# Reading an antibody interface: an Fv against Hahella HCH_06357

The starting design is an antibody Fv modelled against the UPF0235 protein HCH_06357 from Hahella. Every structure and binding effect described here comes from computation, not from experiment.

Target sequence: MSDPAASRCVSLQDEQTLILQCHLQPGAKKDEIVGTHGDALKIKISAPPIDGRANQQLVRFLAKLCRVKQQDVQILAGESSRQKRIRVQNLTDIPKLLKPYI

Starting design: VH: EVQLVQSGAEVKKPGASVKVSCKASGYNSIRLFLHWVRQAPGQGLEWIGGIAPKFDLTFYRRKFQGRVTMTADTSTSTVYMELSSLRSEDTAVYYCARLYSVPRNKDYWGQGTLVTVSS VL: DVQVTQSPSSLSASVGDRVTITCRSSESLFDDDGNFTLSWYLHKPGKAPQLLIYEVKKIASGVPDRFSGSGSGTDFTLTISSLQPEDFATYYCQQEDFGTYTFGQGTKVEIK

Folding the sequences together gives this model.
């Protein structure tokens, strides 16, 4: 029997807010969610980890995926780490790609 | 203003199931993220799980996984918590609540439903 | 899962006393401010729980200012500056961790 707590890397904090625990893989060919890495959502990002470019692209990717403004996507922790905690605010719906990880 | 009204007290035998309802008064959309919390006699508050009907999501504490099912009926603004395979330690007052709501300085709680499990 | 532990389990006090209840979390769930998900509740038999404090130190709607919250990291405190007759109740801290909610085991405040 799978352990739902061990697979949770996305949390619905309220009716319009998600919290994500992410493991970032920069320098990929495209942006995509590729499953889990330990207790984190594994995300490939098509930008190098240089001068905050991977972070900027991660924010763009998540904002587009969640259909929110980029300002509604905030890196709460792990700004200079591959392990990141991210808040997405002002949701009107949850992307199908994220639902399995909630 | 939201009011949460729960179904009445229930007496059940071990092994049975109970289904408690929670109706949101004045509510005509299914935006609520509602939680279920219980308190057994002499015990503290225990979170059971929650339901976000807008997103078709349910969340259950691991202890209750497999015994609890939460559902919603949007036409009546009502959510339900069903607990199966009842044991004497499931005797408790069961609350529905809208926790961590917007605005975040206020919760809404139902009046509680006493479920008694005895032979 | 985050575990939260309260102390004391119970205490006896008189009207007018200053009461302090502590809550320790097994993990710090933080943004840079560190405190987003810790709440305090009051609960009396036969009544629904009442939110007192949210986000560590913010006073909930309609709650008297004799109640205050403080803390950071893993250690949190509820203070009642001058206990009133209506304050004899059981108090719970509550923490949210990735969509799961954990209550402390409770602190019963009884009349001396």
């Amino acid at each position: 029997m799978s352990d739902p707590a061990a697979s949770r890397c996305v949390s619905l904090q309220d009716e319009q807010t998600l919290i994500l625990q992410c493991h970032l893989q920069p320098g990929a060919k495209k942006d995509e969610i590729v499953g889990t890495h330990g207790d984190a959502l594994k995300i490939k990002i098509s930008a190098p980890p240089i001068d905050g470019r991977a972070n900027q692209q991660l924010v763009r990717f998540l904002a587009k995926l969640c259909r929110v403004k980029q300002q509604d996507v905030q890196i709460l922790a792990g700004e200079s780490s591959r392990q990141k905690r991210i808040r997405v605010q002002n949701l009107t719906d949850i992307p199908k790609l994220l639902k399995p990880y909630i | 203003e939201v009011q949460l009204v729960q179904s009445g007290a229930e007496v059940k035998k071990p092994g049975a199931s109970v289904k408690v309802s929670c109706k949101a008064s004045g509510y005509n959309s299914i935006r609520l993220f509602l939680h279920w919390v219980r308190q057994a006699p002499g015990q503290g508050l225990e979170w059971i799980g929650g339901i976000a009907p807008k997103f078709d999501l349910t969340f259950y504490r691991r202890k209750f996984q497999g015994r609890v099912t939460m559902t919603a009926d949007t036409s009546t603004s009502t959510v339900y918590m069903e607990l199966s395979s009842l044991r004497s330690e499931d005797t408790a007052v069961y609350y529905c609540a809208r926790l961590y709501s917007v605005p975040r300085n206020k919760d809404y709680w139902g009046q509680g439903t006493l479920v008694t499990v005895s032979s | 899962d985050v575990q939260v532990t309260q102390s004391p389990s119970s205490l006896s006090a008189s009207v007018g006393d200053r009461v302090t209840i502590t809550c320790r979390s097994s993990e710090s769930l933080f943004d840079d401010d560190g405190n987003f998900t810790l709440s305090w509740y009051l609960h009396k038999p036969g009544k629904a729980p009442q939110l007192l404090i949210y986000e560590v130190k913010k006073i909930a709607s309609g709650v008297p200012d004799r109640f205050s919250g403080s803390g950071s990291g893993t250690d949190f405190t509820l203070t009642i500056s001058s206990l009133q007759p209506e304050d004899f109740a059981t108090y719970y801290c509550q923490q949210e961790d990735f969509g799961t909610y954990t209550f402390g085991q409770g602190t019963k405040v009884e009349i001396k």

Binder residues carry the prefix H: (heavy chain) or L: (light chain), and target residues have none. Numbering is sequential along each chain and follows no antibody scheme.

The Fv straddles the target strand running from S11 to D14. H:F33 rests on this strand, H:R104 forms a salt bridge with D14, and H:R98 pairs with neighbouring E15. On one side, CDR-H2 covers L12, the T92–I94 loop and I102. On the other, the light chain reaches across to Q21, L76 and R85.

## 1. L:D32S/L:F98N/L:Y101S

In CDR-L3, L:F98 lies against C9, S11, I19, Q21 and R85, while L:Y101 grazes Q13. L:D32, in CDR-L1, just reaches L76.

Predicted affinity falls relative to the start, and the variant cannot be placed reliably. A small amide may be a poor substitute for the broad ring of L:F98, though the substitutions cannot be judged separately.

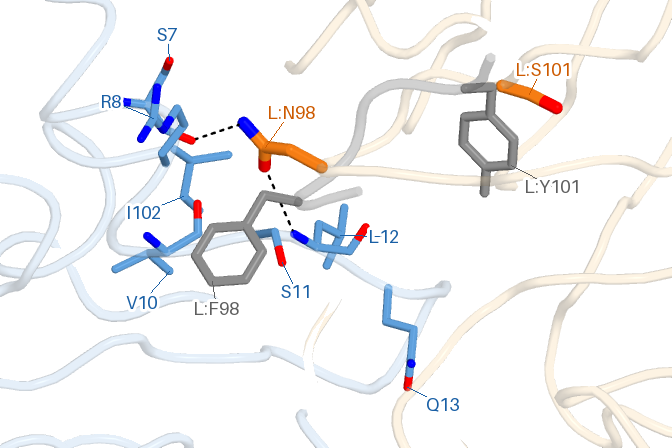
L:F98N and L:Y101S, with old side chains in gray, new ones in orange and target residues, including R8, S11 and Q13, in blue. In every panel, a dashed line is a polar contact in that particular model; the text counts only contacts that most of the models share.

## 2. H:K54R/H:R104K

H:K54, in CDR-H2, hydrogen-bonds to the T92 backbone, and H:R104, in CDR-H3, pairs with D14.

This variant is predicted to bind better, and both substitutions are carried forward. H:R54 keeps the hydrogen bond and also leans on T92, while H:K104 has no lasting contact. Arginine's broader head may fit this loop well enough to outweigh the lost salt bridge.

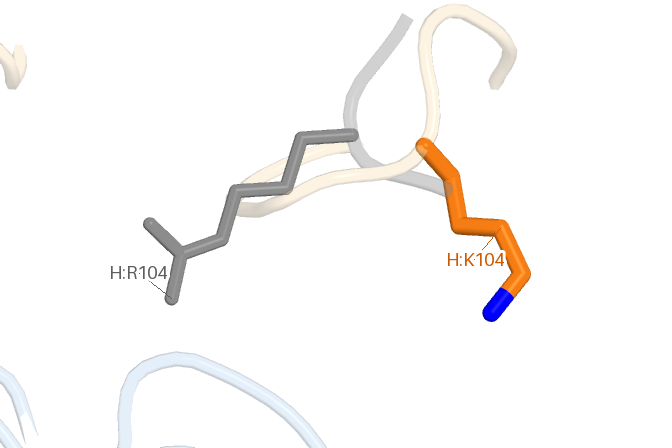
H:R104K, with the old binder laid onto the new pose and no target residue near enough to draw.

## 3. H:F33L/L:D32S/L:F98R

In the best design so far, H:F33 of CDR-H1 covers L12, Q13 and D14. L:F98 meets R8, C9, S11, I19 and Q21, and L:D32 has no regular partner.

The modelled interface improves, and all three substitutions stay. H:L33 fits against L12, D14 and E15, with a backbone hydrogen bond to E15. L:R98 runs along R8, makes a backbone hydrogen bond to it and forms a salt bridge with D39. Elsewhere, H:R54 gains a bond to the L91 backbone and H:F55 loses its bond to K99. The new charge pair and the leucine's fit are both plausible contributors.

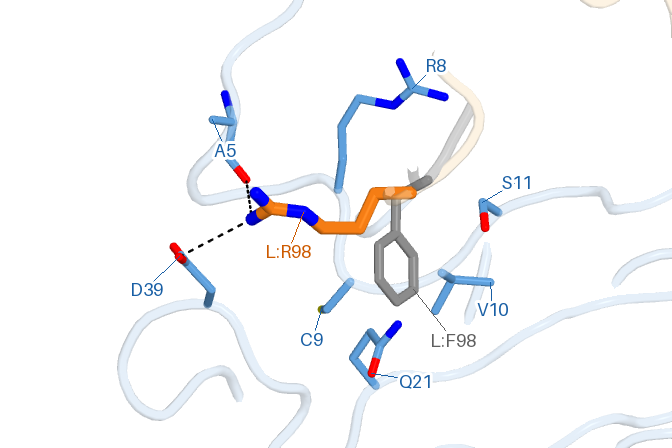
L:F98R among target residues including R8, S11, Q21 and D39.

## 4. H:R31K/L:F30Q/L:F36N

In CDR-L1, L:F30 rests on Q21 and R85, and L:F36 on L76 and R85. H:R31, in CDR-H1, only brushes E15.

The variant is expected to be a weaker binder and is set aside. H:K31 behaves like the arginine, but neither new amide holds on to the target. The pose shifts, and H:R54 loses its bonds to the E15 and L91 backbones. The rings probably help seat the light chain on these strands.

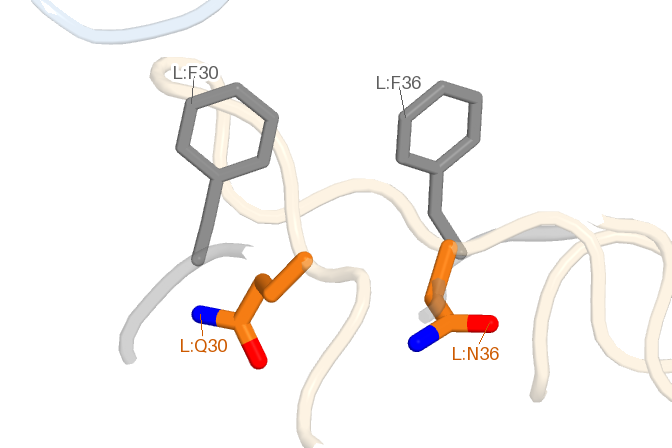
L:F30Q and L:F36N, with the old binder laid onto the new pose and no target residue within drawing range.

## 5. H:L32Y/H:L33E

In CDR-H1, H:L32 skims E15, while H:L33 sits against L12, D14 and E15.

Predicted affinity falls sharply, and neither substitution is kept. No dependable pose emerges. A likely cause is that glutamate puts a negative charge beside acidic D14 and E15 while removing nonpolar cover from L12, although the tyrosine may contribute.

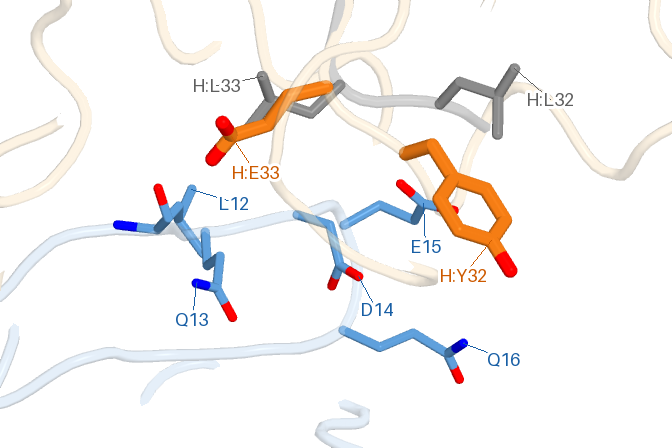
H:L32Y and H:L33E beside target residues L12 to Q16, with the variant laid onto the earlier pose.

## 6. H:R54M/L:F36Y

H:R54 hydrogen-bonds to the E15 and L91 backbones and leans on T92. L:F36 contacts L76 and R85.

The modelled interface deteriorates, so the best design so far stands. In a shifted pose, H:M54 hardly reaches T92 and L:Y36 has no stable contact. Methionine cannot donate side-chain hydrogen bonds to backbone carbonyls, which may explain part of the loss. A new salt bridge between H:K104 and D14 apparently does not compensate.

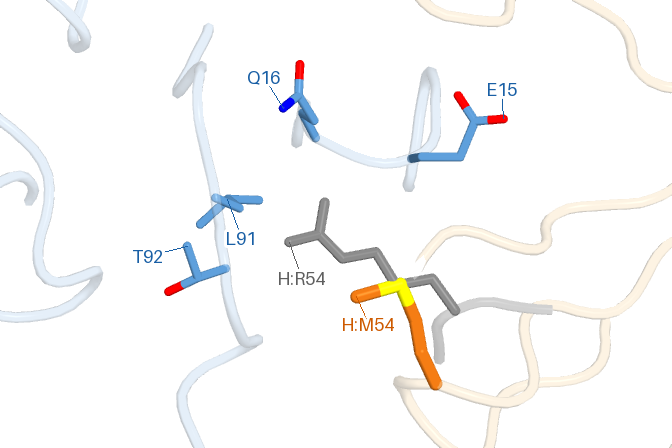
H:R54M with target residues E15, Q16, L91 and T92.

## 7. H:L33Q/H:F55L

H:L33 and H:F55 both touch L12 and E15, with the leucine extending to D14 and the ring to D93 and I94.

This pair is predicted to bind far worse and is dropped. The variant finds no trustworthy placement. Making one side chain polar and the other smaller plausibly weakens the hydrophobic cluster around L12.

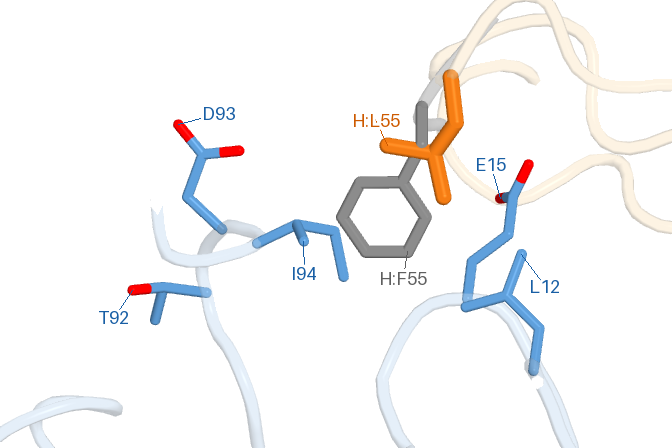
H:F55L with target residues L12, E15 and T92 to I94.

## 8. H:L32R/L:F30W/L:T100N

L:F30 lies on Q21 and R85. H:L32 has a glancing contact with E15, as does L:T100 of CDR-L3 with R8.

Predicted affinity falls, and nothing is carried forward. H:R32 settles against E15 and L:N100 stays marginal, but L:W30 loses its footing. As the pose moves, H:L33 leaves L12 and H:R54 loses its bonds to E15 and L91. Either the larger ring or the new arginine could be displacing the Fv.

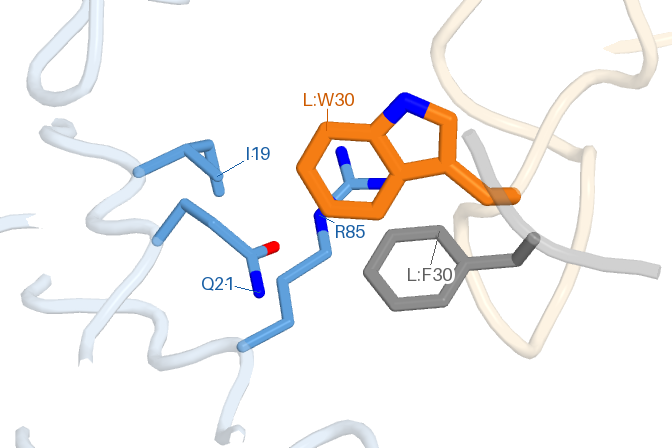
L:F30W near target residues I19, Q21 and R85, with the old binder laid onto the new pose.

## 9. L:F36N/L:R98N

L:F36 rests on L76 and R85, while L:R98 engages R8 and pairs with D39.

The result is expected to be a much weaker binder and is discarded. L:N36 has no settled partner, L:N98 hydrogen-bonds to R85 instead, and the pose shifts. Losing a nonpolar contact and a salt bridge together probably loosens both light-chain loops.

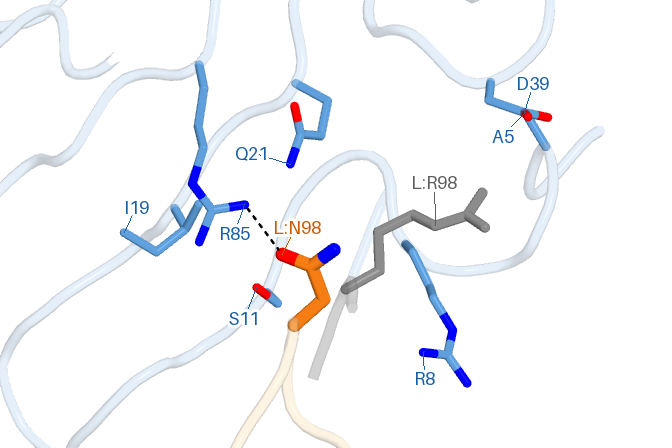
L:R98N with target residues including R8, Q21, D39 and R85.

## 10. L:L29Y/L:D31F

Both positions lie in CDR-L1, and neither consistently touches the target in the best design so far.

Predicted affinity rises, and the pair is adopted. L:Y29 still makes no regular contact, but L:F31 spreads across A77, G78, Q83, K84 and R85. Small residues such as alanine and glycine leave room for a flat ring, and the long side chains nearby offer nonpolar stems. That makes L:F31 the likelier contributor, though L:Y29 could help shape the loop.

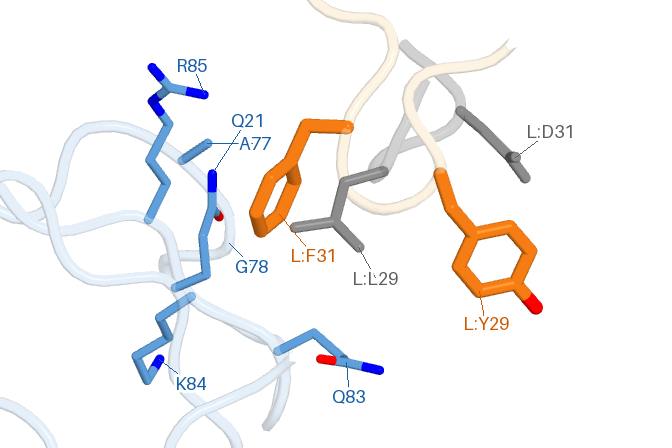
L:L29Y and L:D31F with target residues including A77, G78 and Q83 to R85, the old binder laid onto the new pose.

## 11. L:D33Y/L:N35V

Further along CDR-L1, L:D33 grazes L76 and A77, and L:N35 has no persistent contact.

Predicted affinity is essentially unchanged, so the substitutions are not kept. L:Y33 rests on A77 and L:V35 brushes L76, while L:F31 loses contact with K84. The gains and the loss may simply cancel.

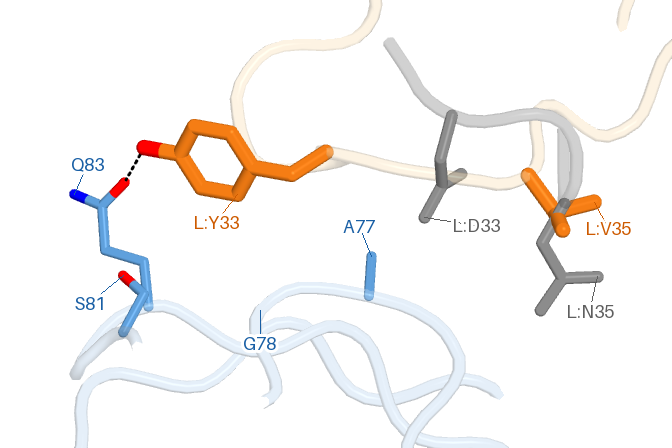
L:D33Y and L:N35V with target residues A77, G78, S81 and Q83, the old binder laid onto the new pose.

## 12. H:F55A/L:R98D

H:F55 nestles among L12, E15, D93 and I94, and again makes a backbone hydrogen bond to K99. L:R98 holds R8 and D39.

The modelled interface deteriorates severely, and the variant is set aside. With no reliable pose, the cause can only be inferred: alanine removes the ring from a hydrophobic patch, and aspartate reverses the charge that complements D39.

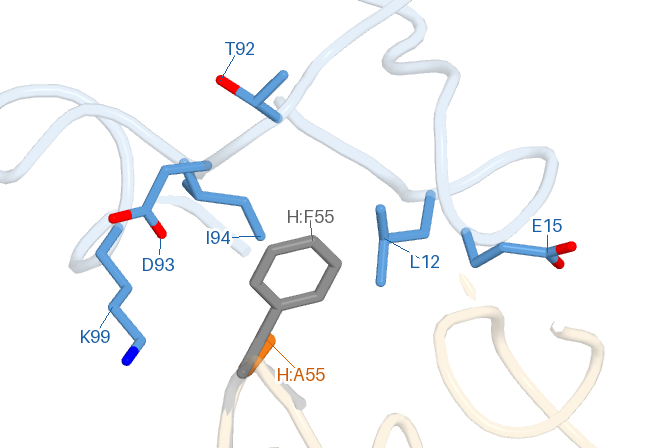
H:F55A with target residues including L12, E15, I94 and K99, the variant laid onto the earlier pose.

## 13. H:F55Y/H:L57Y

H:F55 occupies its site by L12 and I94, and its CDR-H2 neighbour H:L57 touches K99 and I102.

The variant is predicted to bind about as well, leaving the best design so far in place. H:Y55 preserves the ring's contacts and hydrogen-bonds to the E15 backbone, though the K99 bond goes. H:Y57 meets L12 and I102 as H:F59 lets go of L12. This looks like an even exchange of contacts.

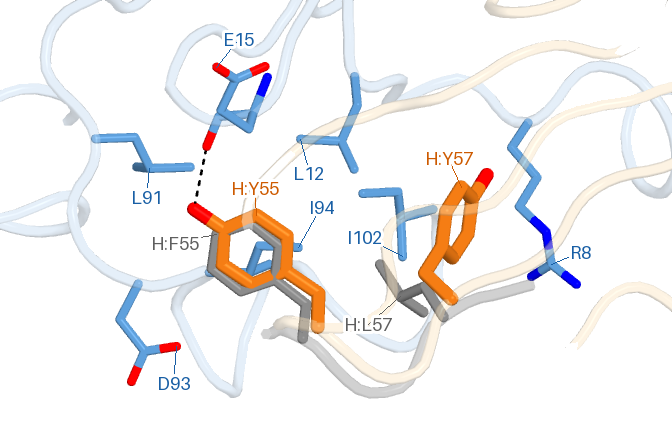
H:F55Y and H:L57Y with target residues including L12, E15, I94 and I102.

## 14. H:R31K/L:R98E

H:R31 sits at the fringe of E15, while L:R98 lies along R8 and bridges to D39.

A weaker binder is expected, and both substitutions are left behind. H:K31 remains peripheral. L:E98 still touches R8 and hydrogen-bonds to its backbone, but the D39 salt bridge is gone. Because the lysine changes little, that missing charge pair is the most likely cause.

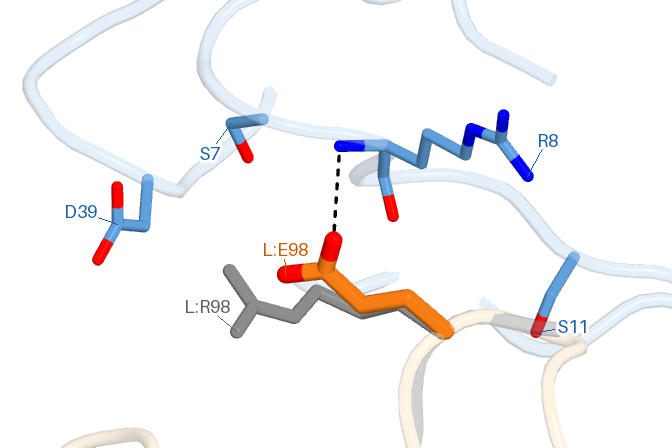
L:R98E with target residues S7, R8, S11 and D39.

## 15. H:F55W/H:V102Q

H:F55 contacts L12, E15, D93 and I94. In CDR-H3, H:V102 lies against Q13 and R87.

The modelled interface holds roughly level, and the variant is not adopted. H:W55 keeps L12, D93 and I94 and bonds to the E15 backbone. H:Q102 makes only faint contacts, while H:Y100 settles onto Q13. The site around H:55 seems to accommodate a larger aromatic ring.

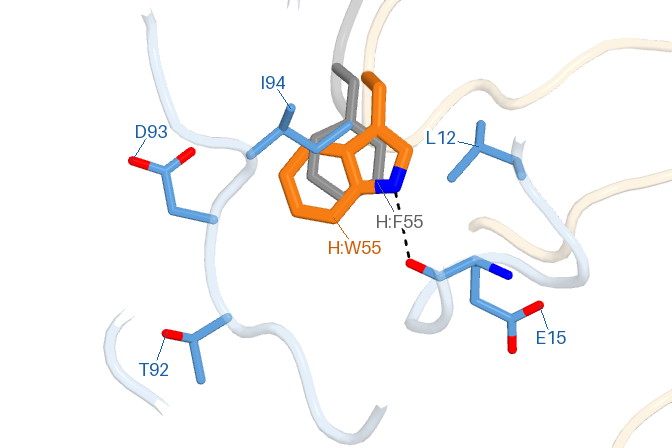
H:F55W beside target residues L12, E15 and T92 to I94.

## 16. H:R54K/L:T37Y/L:R98N

H:R54 now bonds to the E15 and T92 backbones. L:T37, in CDR-L1, lightly touches Q13 and R85, and L:R98 engages R8 and D39.

Predicted affinity falls steeply, so none is retained. The pose shifts, with H:K54 keeping only the T92 bond and L:N98 only its packing against R8. L:Y37 gains contact with Q13 and I19, which apparently cannot replace the arginines' polar interactions.

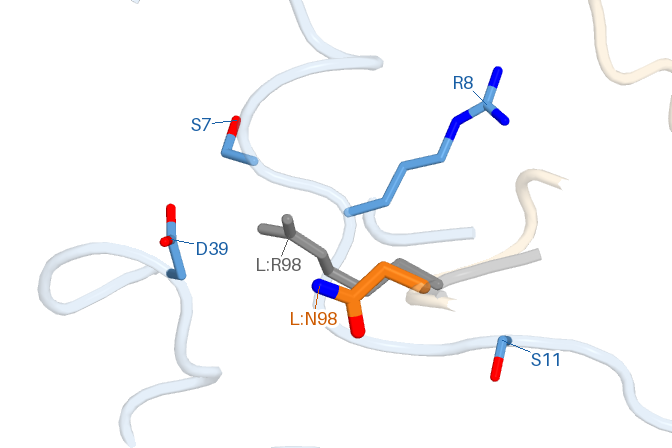
L:R98N beside target residues S7, R8, S11 and D39.

## 17. H:L33Q/H:S101R/L:F30L

H:L33 covers L12, D14 and E15, and L:F30 now rests on Q21 and Q83. H:S101, in CDR-H3, just reaches D14.

This variant is predicted to bind worse and is not kept. H:Q33 retains D14 and the backbone bond to E15 but loses L12. H:R101 finds no steady partner, and L:L30 merely skims R85. Reduced nonpolar packing in both chains is a reasonable explanation.

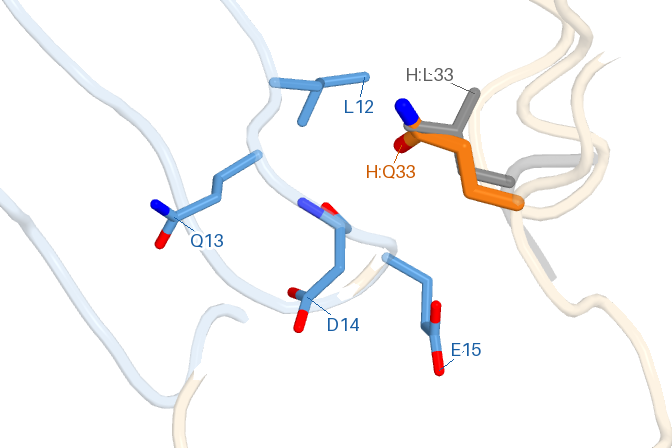
H:L33Q with target residues L12 to E15.

## The best design and what the target wants

Variant 10 is the best overall and is predicted to bind far better than the start, although its modelled interface is only moderately certain. It carries H:F33L/H:K54R/H:R104K and L:L29Y/L:D31F/L:D32S/L:F98R.

Final design: VH: EVQLVQSGAEVKKPGASVKVSCKASGYNSIRLLLHWVRQAPGQGLEWIGGIAPRFDLTFYRRKFQGRVTMTADTSTSTVYMELSSLRSEDTAVYYCARLYSVPKNKDYWGQGTLVTVSS VL: DVQVTQSPSSLSASVGDRVTITCRSSESYFFSDGNFTLSWYLHKPGKAPQLLIYEVKKIASGVPDRFSGSGSGTDFTLTISSLQPEDFATYYCQQEDRGTYTFGQGTKVEIK

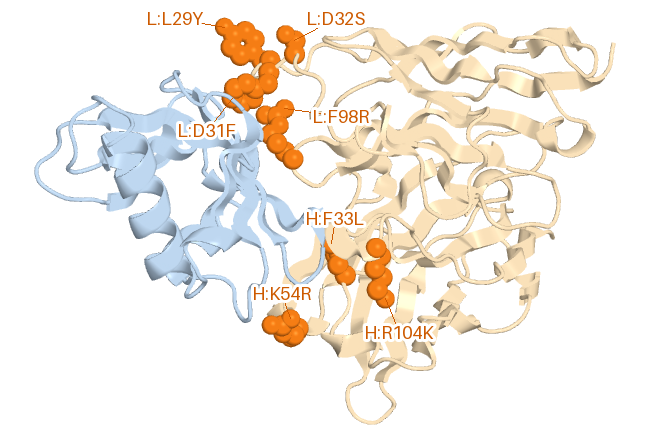
The whole final complex, with the target in pale blue, the binder in pale orange and side chains that differ from the start as orange spheres.

Every variant combines substitutions, so preferences at single positions remain inferences. On the heavy chain, the predictions favor nonpolar cover over L12, I94 and I102: leucine at H:33 and an aromatic ring at H:55, supported by H:L57 and H:F59. Phenylalanine, tyrosine and tryptophan all appear acceptable at H:55. At the patch's edge, arginine is favored at H:54 for bonding to the target backbone, while H:R98, never varied, pairs with E15.

On the light chain, the predictions favor arginine at L:98, long enough to run past R8 and positively charged to meet D39. They also favor phenylalanine at L:30 and L:31, over the surface around Q21, A77 and Q83 to R85, and keeping L:F36.

The changes to avoid, by these predictions, are polar or acidic residues at H:33, smaller nonaromatic ones at H:55, asparagine or acids at L:98, and replacement of H:R54 or L:F30. Added bulk brings no predicted gain where it merely trades one contact for another.